# Fitting a nanobody to a YokE-like PH domain

A tryptophan sits on a loop of the target, a YokE-like PH domain-containing protein from Weeksellaceae, and the starting nanobody settles around it. Each candidate below makes two mutations in the current lead, the best nanobody so far. All structures and binding outcomes here are computer predictions, not measurements.

Target sequence: MNITIDTAKTIQIDHPEASYGIFCFNTVGDLFITSDWGFYAYSWRSFGKQSFESFLSKCNSEYLMGKLQITQINNGREIYPIQKENLTILINAFIDYLNGKQETQN

Starting nanobody: QVQLVQSGGGLVQAGGSLRLSCAASVRSDLIAAVGWYRQAPGKQRELVADITRNGYIKYADSGKGRFTISRDNAKNTVYLQMNRLKPEDTAVYYCHAFLGGPDPEEAWGQGTQVTVSS

Modelled complex:
């Protein structure tokens, strides 16, 4: 049995329109989200010669939403229009944060 | 089980006002969004107004400026004030809640008829 320890960033976004979402990602390709619009997880096994954070920063919300909803669909769960709309807003805010376009509260 | 119990509605002359109420049986911290939809005969159910957990309010264009959504968290109740009613506002109005978290779902009230006579 081998145990490997990694680090992760946890980013909470409290959005004025779309409520909240918590985005947690590690260095090895795992992204987890808890939010008012559902809980999601996805893993990328390859993201090129770059950090996983750099990879995420270059994604668009349509791509990320498509990957994140796979587990929900495979488990027979509905993705409601209000859920998809608001989660997309949060994902866009997350991408903007990674690209330095959003101010953090300090 | 989430229950949304509506009250209000009825027959009113054009230009009149009505206030719809919707009381929820679930903790308010489980509700990500709550609001009102309506369905007129032969039409699809459409958003009228909703309010998200953080207080953001969205109105459909058809009622903007005439309709006001509000929420009383202590009573776990959402209201729709409808002013300057028009015959085209005639529809069944439904309270709607979206429950967030790990098992997202929708809940609907029983519906209430609003009829606006000319």
């Amino acid at each position: 049995m081998n145990i490997t320890i990694d680090t992760a960033k946890t980013i909470q976004i409290d959005h004025p329109e779309a409520s909240y979402g918590i985005f947690c990602f590690n260095t090895v390709g795992d992204l987890f989200i808890t939010s008012d619009w559902g809980f999601y997880a996805y893993s990328w096994r390859s993201f090129g010669k770059q950090s996983f954070e750099s990879f995420l920063s270059k994604c668009n919300s349509e791509y990320l939403m498509g990957k994140l909803q796979i587990t929900q669909i495979n488990n027979g769960r509905e993705i409601y229009p209000i859920q998809k709309e608001n989660l997309t807003i949060l994902i866009n805010a997350f991408i903007d944060y990674l690209n330095g376009k959003q101010e953090t509260q300090n | 089980q989430v229950q949304l119990v509506q009250s209000g509605g009825g027959l009113v002359q054009a230009g009149g006002s009505l206030r719809l109420s919707c009381a929820a049986s679930v903790r308010s911290d489980l509700i990500a969004a709550v609001g009102w939809y309506r369905q007129a005969p032969g039409k699809q159910r459409e958003l009228v107004a909703d309010i998200t957990r953080n207080g953001y309010i969205k109105y459909a264009d058809s009622g903007k400026g005439r309709f006001t959504i509000s929420r009383d968290n202590a009573k776990n109740t959402v209201y729709l004030q409808m002013n300057r009613l028009k015959p085209e506002d005639t529809a069944v109005y439904y309270c709607h809640a979206f429950l967030g978290g790990p098992d997202p779902e929708e809940a609907w009230g029983q519906g209430t008829q609003v009829t606006v006579s000319s």

Numbering runs sequentially along each chain, without an antibody scheme. Mutations always belong to the binder, whose recognition loops are CDR1, CDR2 and CDR3.

## Candidate 1

Q: In CDR3, Phe98 rests against target Trp37, Tyr80, Ile82 and Gln83, and binder Pro104 also meets that glutamine. What comes of mutating phenylalanine 98 to valine and proline 104 to valine?

A: The candidate ranks far worse and cannot be placed reliably on the target. Valine may be too small to replace the aromatic ring.

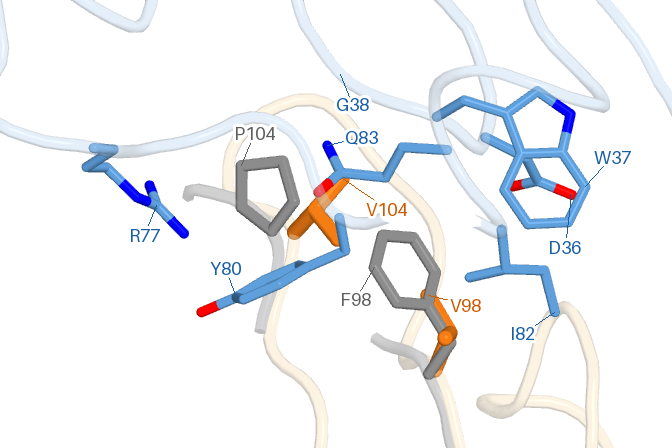
Phenylalanine 98 and proline 104 (gray) to valine (orange), with target Trp37, Tyr80 and Gln83 (blue). Dashes in these pictures mark polar contacts in a single prediction; the text counts only contacts that most of the models share.

## Candidate 2

Q: What about arginine 53 to leucine in CDR2 and aspartate 103 to serine in CDR3? The originals form salt bridges with target Asp36 and Arg77, respectively.

A: This is predicted to be harmful. No dependable arrangement emerges, perhaps because both charge pairs are gone.

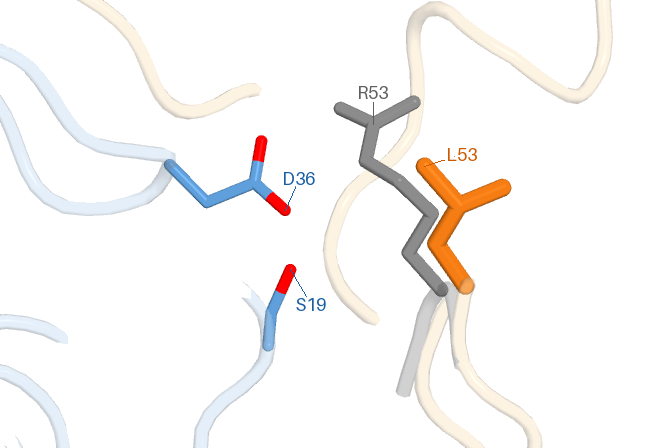
Arginine 53 to leucine, overlaid on the earlier pose, near target Ser19 and Asp36.

## Candidate 3

Q: Binder Asp50 grazes target Ile82, and binder Gly100 grazes target Asp36. How do aspartate 50 to valine and glycine 100 to tyrosine fare?

A: They rank worse, and the placement is too uncertain to explain why.

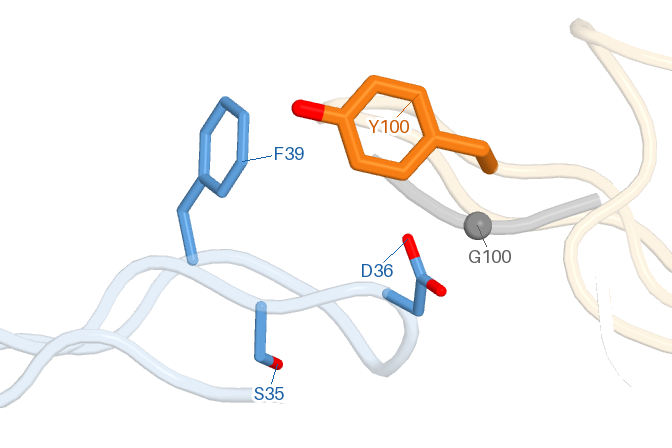
Glycine 100 to tyrosine, near target Ser35, Asp36 and Phe39.

## Candidate 4

Q: What follows from phenylalanine 98 to leucine, against target Trp37, and proline 102 to valine, against target Phe39?

A: The pair is predicted to be damaging, with no trustworthy pose. Greasy side chains may not suffice if the shapes of the rings matter.

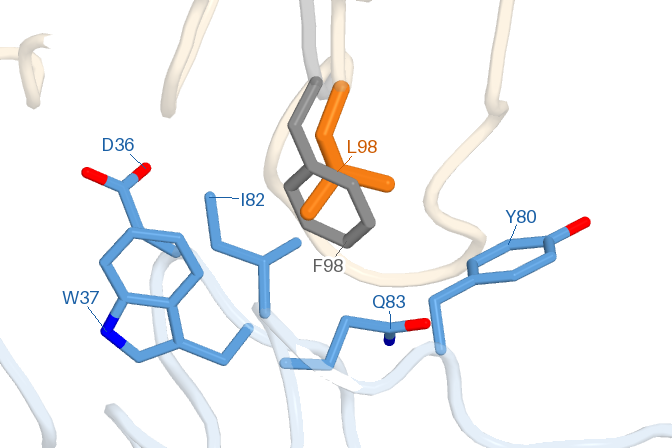
Phenylalanine 98 to leucine, among target Trp37, Tyr80, Ile82 and Gln83.

## Candidate 5

Q: Binder Thr52 skims target Glu17, while binder Gly101 skims target Ser35, Asp36, Gly38 and Phe39. What do threonine 52 to isoleucine and glycine 101 to proline do?

A: The candidate ranks better and becomes the current lead. Ile52 nestles against target Ala18, Ser19 and Trp37. Pro101 presses on all four residues the glycine skimmed, although binder Pro102 leaves target Phe39. Both mutations probably fill loose space, and proline may also stiffen CDR3.

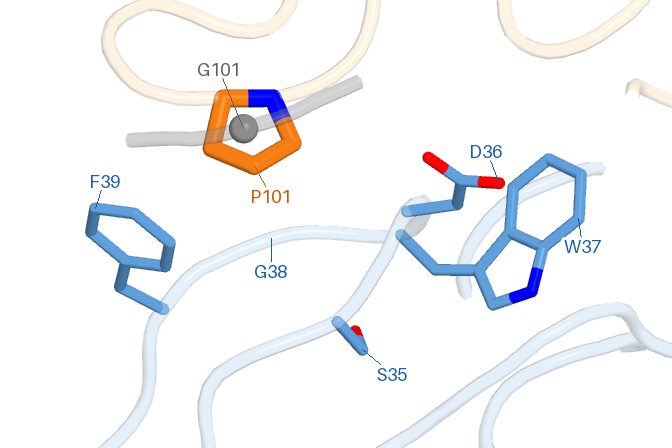
Glycine 101 to proline, along target Ser35 through Phe39.

## Candidate 6

Q: What happens with isoleucine 52 to leucine, in that newly packed spot, and tyrosine 56 to aspartate, where the ring covers target Pro16 and Glu17?

A: It ranks far worse. Leu52 trades target Ser19 for Glu17, Asp56 keeps only target Pro16, and binder Asn54 loses its hydrogen bonds to the target backbone at His15 and Pro16. Repulsion between aspartate and the target's glutamate could be shifting CDR2.

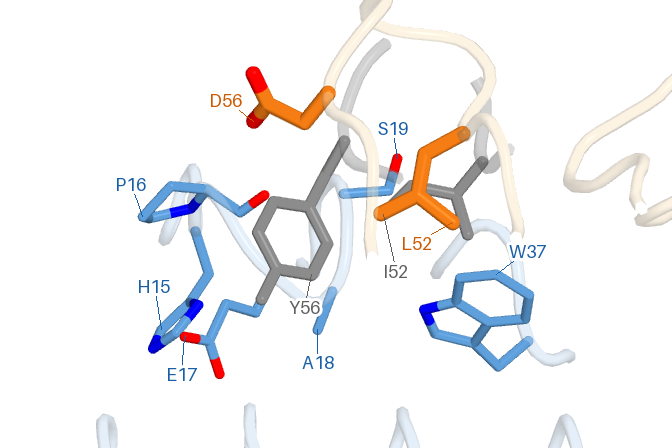
Isoleucine 52 to leucine and tyrosine 56 to aspartate, beside target His15 through Ser19.

## Candidate 7

Q: Binder Arg53 pairs with target Asp36, and binder Glu106 leans on target Tyr80. How about arginine 53 to isoleucine and glutamate 106 to proline?

A: These are predicted to be harmful. Pro106 retains its contact, but Ile53 hardly reaches the target and binder Phe98 loses target Tyr80. The missing salt bridge likely contributes.

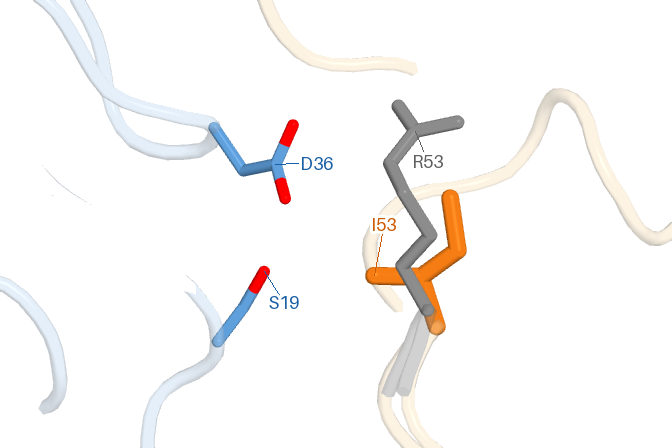
Arginine 53 to isoleucine, near target Ser19 and Asp36.

## Candidate 8

Q: In the current lead, Pro104 and Glu105 only brush the target around Tyr80. What is the effect of proline 104 to valine and glutamate 105 to arginine?

A: The pair is predicted to be advantageous and joins the current lead. Val104 packs against target Tyr80, Arg105 stays peripheral, and binder Pro101 gives up target Ser35. Either the new packing or the charge reversal could help. The same valine appeared in candidate 1, suggesting that losing Phe98 was the trouble there.

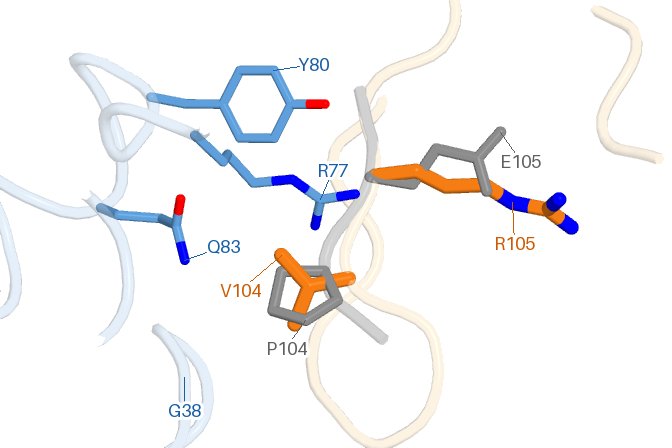
Proline 104 to valine and glutamate 105 to arginine, near target Arg77, Tyr80 and Gln83.

## Candidate 9

Q: Binder Ile52 and Phe98 both touch target Trp37. What if isoleucine 52 goes to leucine and phenylalanine 98 to valine?

A: The result ranks worse. Leu52 drops target Glu17 and Ser19, and Val98 holds only target Ile82. Thinner packing is the likely cost.

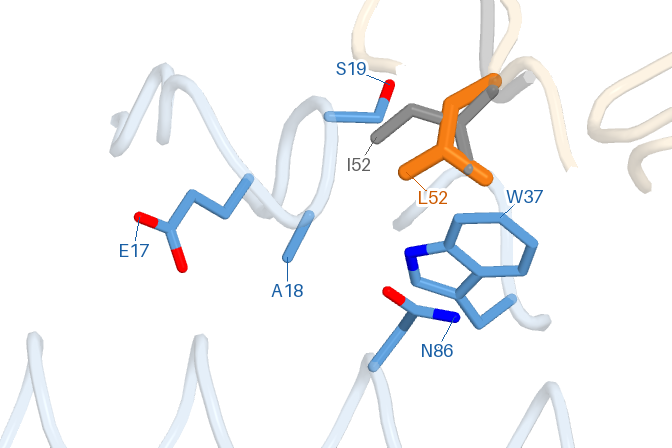
Isoleucine 52 to leucine, near target Ala18, Ser19 and Trp37.

## Candidate 10

Q: Binder Asn54 hydrogen-bonds to the target backbone, and binder Phe98 has its four packing partners. How do asparagine 54 to isoleucine and phenylalanine 98 to tryptophan compare?

A: They are predicted to be very damaging. Trp98 keeps those partners and adds a hydrogen bond to target Asp36's backbone. Ile54 lies against target Pro16 and Ser19, but its side chain cannot hydrogen-bond, which may outweigh any gain.

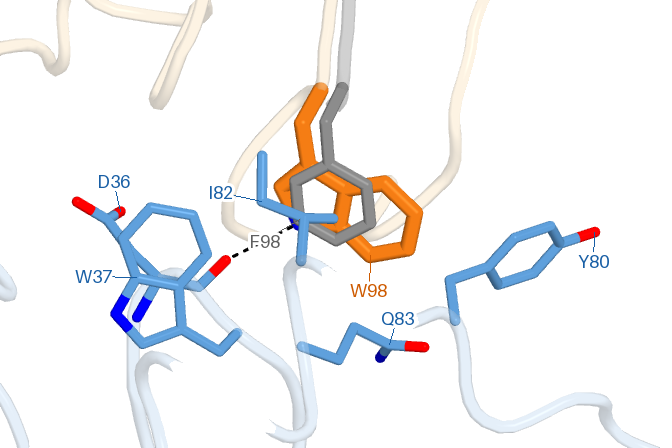
Phenylalanine 98 to tryptophan, among target Asp36, Trp37 and Tyr80.

## Candidate 11

Q: What about glycine 100 to phenylalanine and arginine 105 to tyrosine, at positions that lightly touch target Asp36 and Tyr80, respectively?

A: This candidate ranks much worse. Phe100 covers target Asp36, Gly38 and Phe39, while binder Pro101 loses the first two and Tyr105 finds no lasting partner. The added ring seems to compete with the proline.

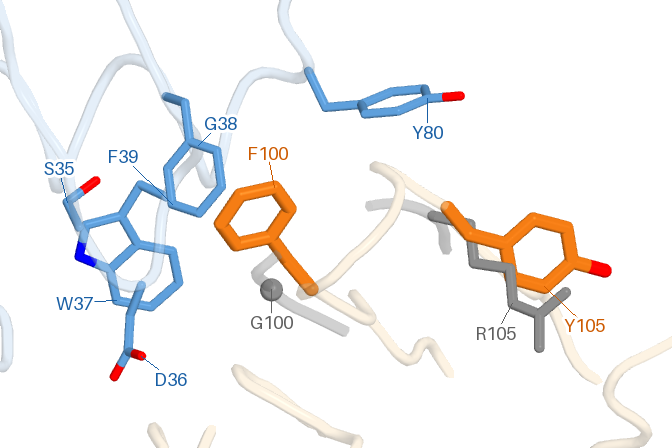
Glycine 100 to phenylalanine and arginine 105 to tyrosine, with target Asp36, Phe39 and Tyr80.

## Candidate 12

Q: Binder Tyr56 covers target Pro16 and Glu17, and binder Lys58 forms a salt bridge with target Glu85. What do tyrosine 56 to lysine and lysine 58 to tyrosine bring?

A: The swap is predicted to be very harmful. Lys56 pairs with target Glu17 but leaves Pro16, and Tyr58 makes no stable contact. The new salt bridge apparently cannot repay both losses.

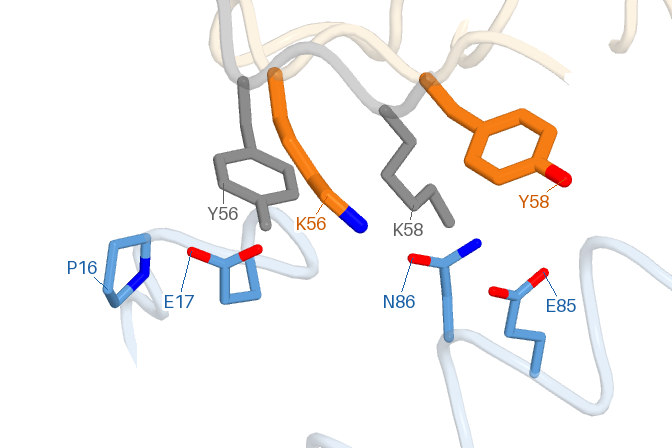
Tyrosine 56 to lysine and lysine 58 to tyrosine, with target Pro16, Glu17 and Glu85.

## Candidate 13

Q: CDR1's Ala32 touches target Asp36 and shares target Trp37 with binder Ile52. How do alanine 32 to asparagine and isoleucine 52 to tyrosine fare?

A: They rank worse, despite new hydrogen bonds to target Asp36's backbone and Asn86. Asn32 leaves the tryptophan and Tyr52 leaves target Glu17 through Ser19, so snug packing may matter more.

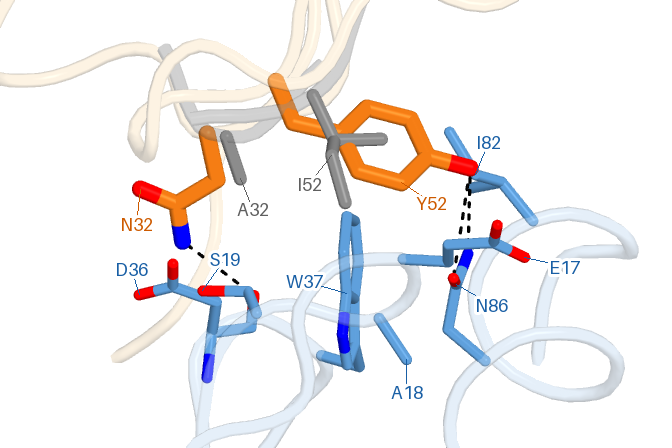
Alanine 32 to asparagine and isoleucine 52 to tyrosine, with target Asp36, Trp37 and Asn86.

## Candidate 14

Q: What results from tyrosine 56 to asparagine, over target Pro16 and Glu17, and glutamate 106 to glycine, against target Tyr80?

A: These are predicted to be highly damaging. Asn56 keeps only the glutamate, binder Gly106 and Val104 no longer pack against the tyrosine, and binder Lys58 loses its salt bridge. Trimming both side chains probably loosens two patches at once.

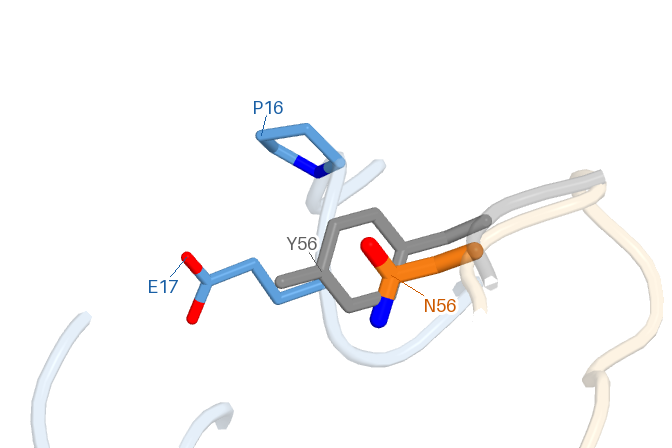
Tyrosine 56 to asparagine, beside target Pro16 and Glu17.

## Candidate 15

Q: How about lysine 58 to leucine, at the bridge to target Glu85, with phenylalanine 98 to isoleucine, against target Trp37?

A: The combination ranks far worse. Leu58 has no consistent partner, and Ile98 misses target Trp37 and Gln83. A salt bridge gained between binder Asp103 and target Arg77 seems too little compensation.

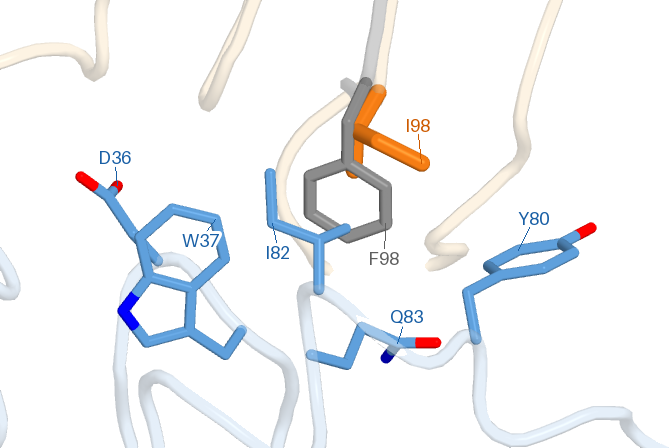
Phenylalanine 98 to isoleucine, among target Trp37, Tyr80, Ile82 and Gln83.

## Candidate 16

Q: Binder Ala33 meets target Trp37, and binder Glu106 meets target Tyr80. What happens with alanine 33 to arginine and glutamate 106 to leucine?

A: The pair is predicted to be strongly harmful. Both contacts survive and Arg33 adds target Ile82, so the contacts do not explain the result.

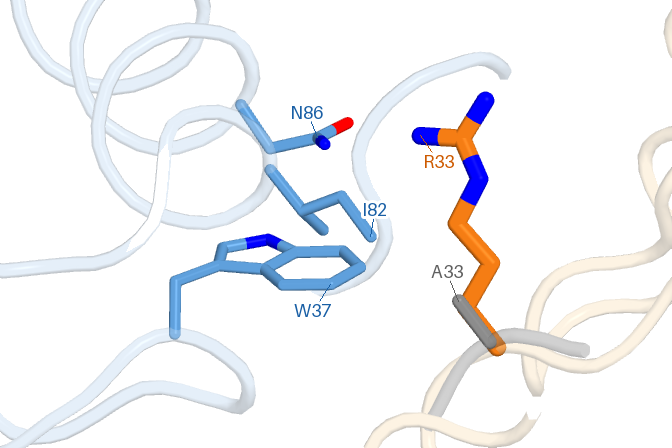
Alanine 33 to arginine, near target Trp37, Ile82 and Asn86.

## Candidate 17

Q: Binder Ala32 and Pro101 both press on the target's Asp36 loop. What follows from alanine 32 to isoleucine and proline 101 to serine?

A: The candidate ranks much worse. Ile32 keeps alanine's partners, but Ser101 disengages and binder Arg105 approaches the likewise positive target Arg77. Without proline, CDR3 may lose its fit.

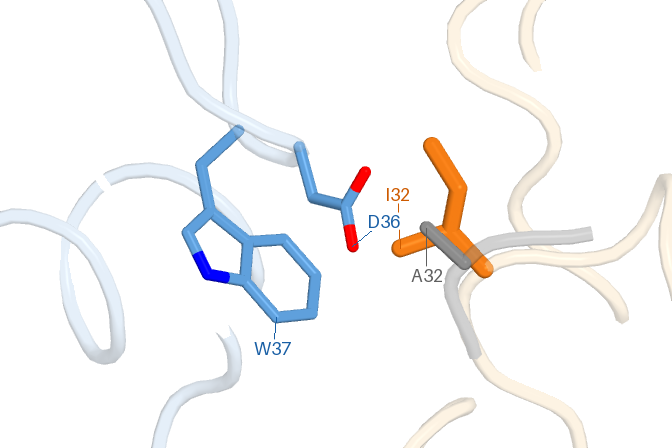
Alanine 32 to isoleucine, beside target Asp36 and Trp37.

## Candidate 18

Q: Binder Phe98 and Glu106 share target Tyr80. What do phenylalanine 98 to leucine and glutamate 106 to tyrosine do?

A: They are predicted to be damaging. Both still reach that tyrosine, but Leu98 loses target Ile82 and Gln83. Leucine probably spans less of the site than the ring.

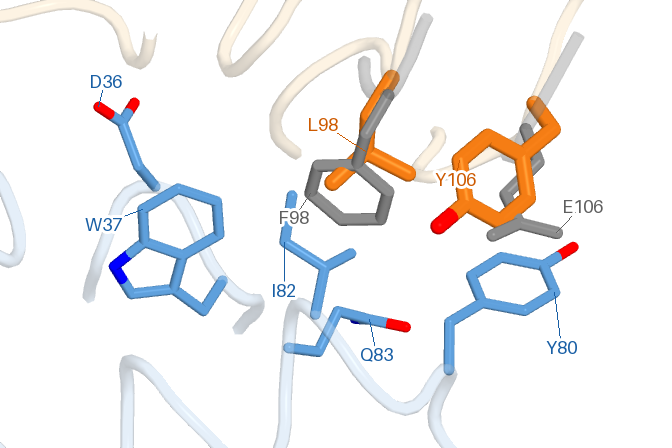
Phenylalanine 98 to leucine and glutamate 106 to tyrosine, with target Trp37, Tyr80 and Ile82.

## Candidate 19

Q: What comes of arginine 53 to tyrosine, at the bridge to target Asp36, and tyrosine 56 to isoleucine, over target Pro16 and Glu17?

A: This ranks far worse, without a reliable placement. Removing a charge pair and a ring together may leave CDR2 poorly anchored.

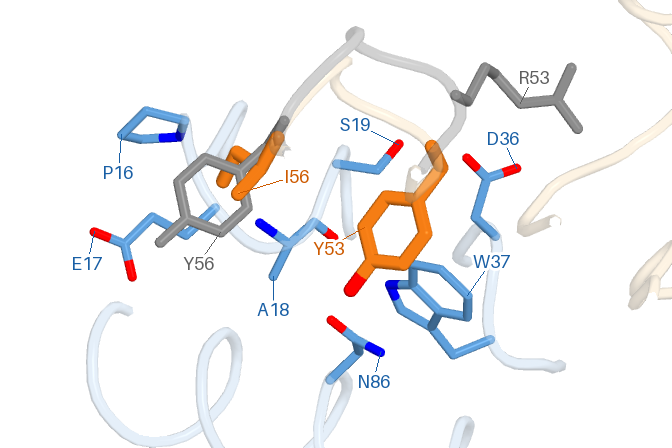
Arginine 53 to tyrosine and tyrosine 56 to isoleucine, overlaid on the earlier pose, near target Pro16, Glu17 and Asp36.

## What this target wants

Candidate 8 is the overall best, carrying threonine 52 to isoleucine, glycine 101 to proline, proline 104 to valine and glutamate 105 to arginine. It ranks far better than the start, with a moderately confident predicted interface.

Final nanobody: QVQLVQSGGGLVQAGGSLRLSCAASVRSDLIAAVGWYRQAPGKQRELVADIIRNGYIKYADSGKGRFTISRDNAKNTVYLQMNRLKPEDTAVYYCHAFLGPPDVREAWGQGTQVTVSS

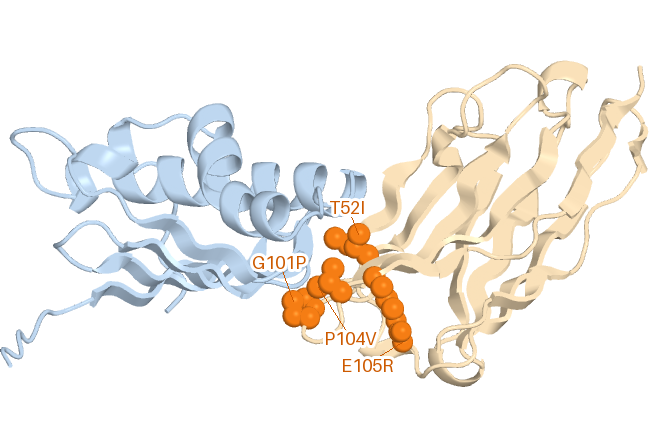
The final complex, with the target pale blue, the binder pale orange and the mutated side chains as orange spheres.

Because mutations come in pairs, single-position lessons are inferences. Around target Trp37, the predictions favor close nonpolar packing from the binder: small alanines at 32 and 33, branched isoleucine at 52 and phenylalanine at 98. In CDR3, they favor rigid Pro101 against target Asp36, Gly38 and Phe39, with binder Val104 and Glu106 against target Tyr80.

In CDR2, they favor positive Arg53 and Lys58 facing target Asp36 and Glu85. Binder Asn54 supplies hydrogen bonds to the target backbone, and binder Tyr56 lays a ring over target Pro16 and Glu17.

The predictions argue against resizing binder Phe98, adding bulk at 32, 33 or 100, removing the ring at 56, or giving up CDR2's salt bridges and hydrogen bonds for extra contact elsewhere.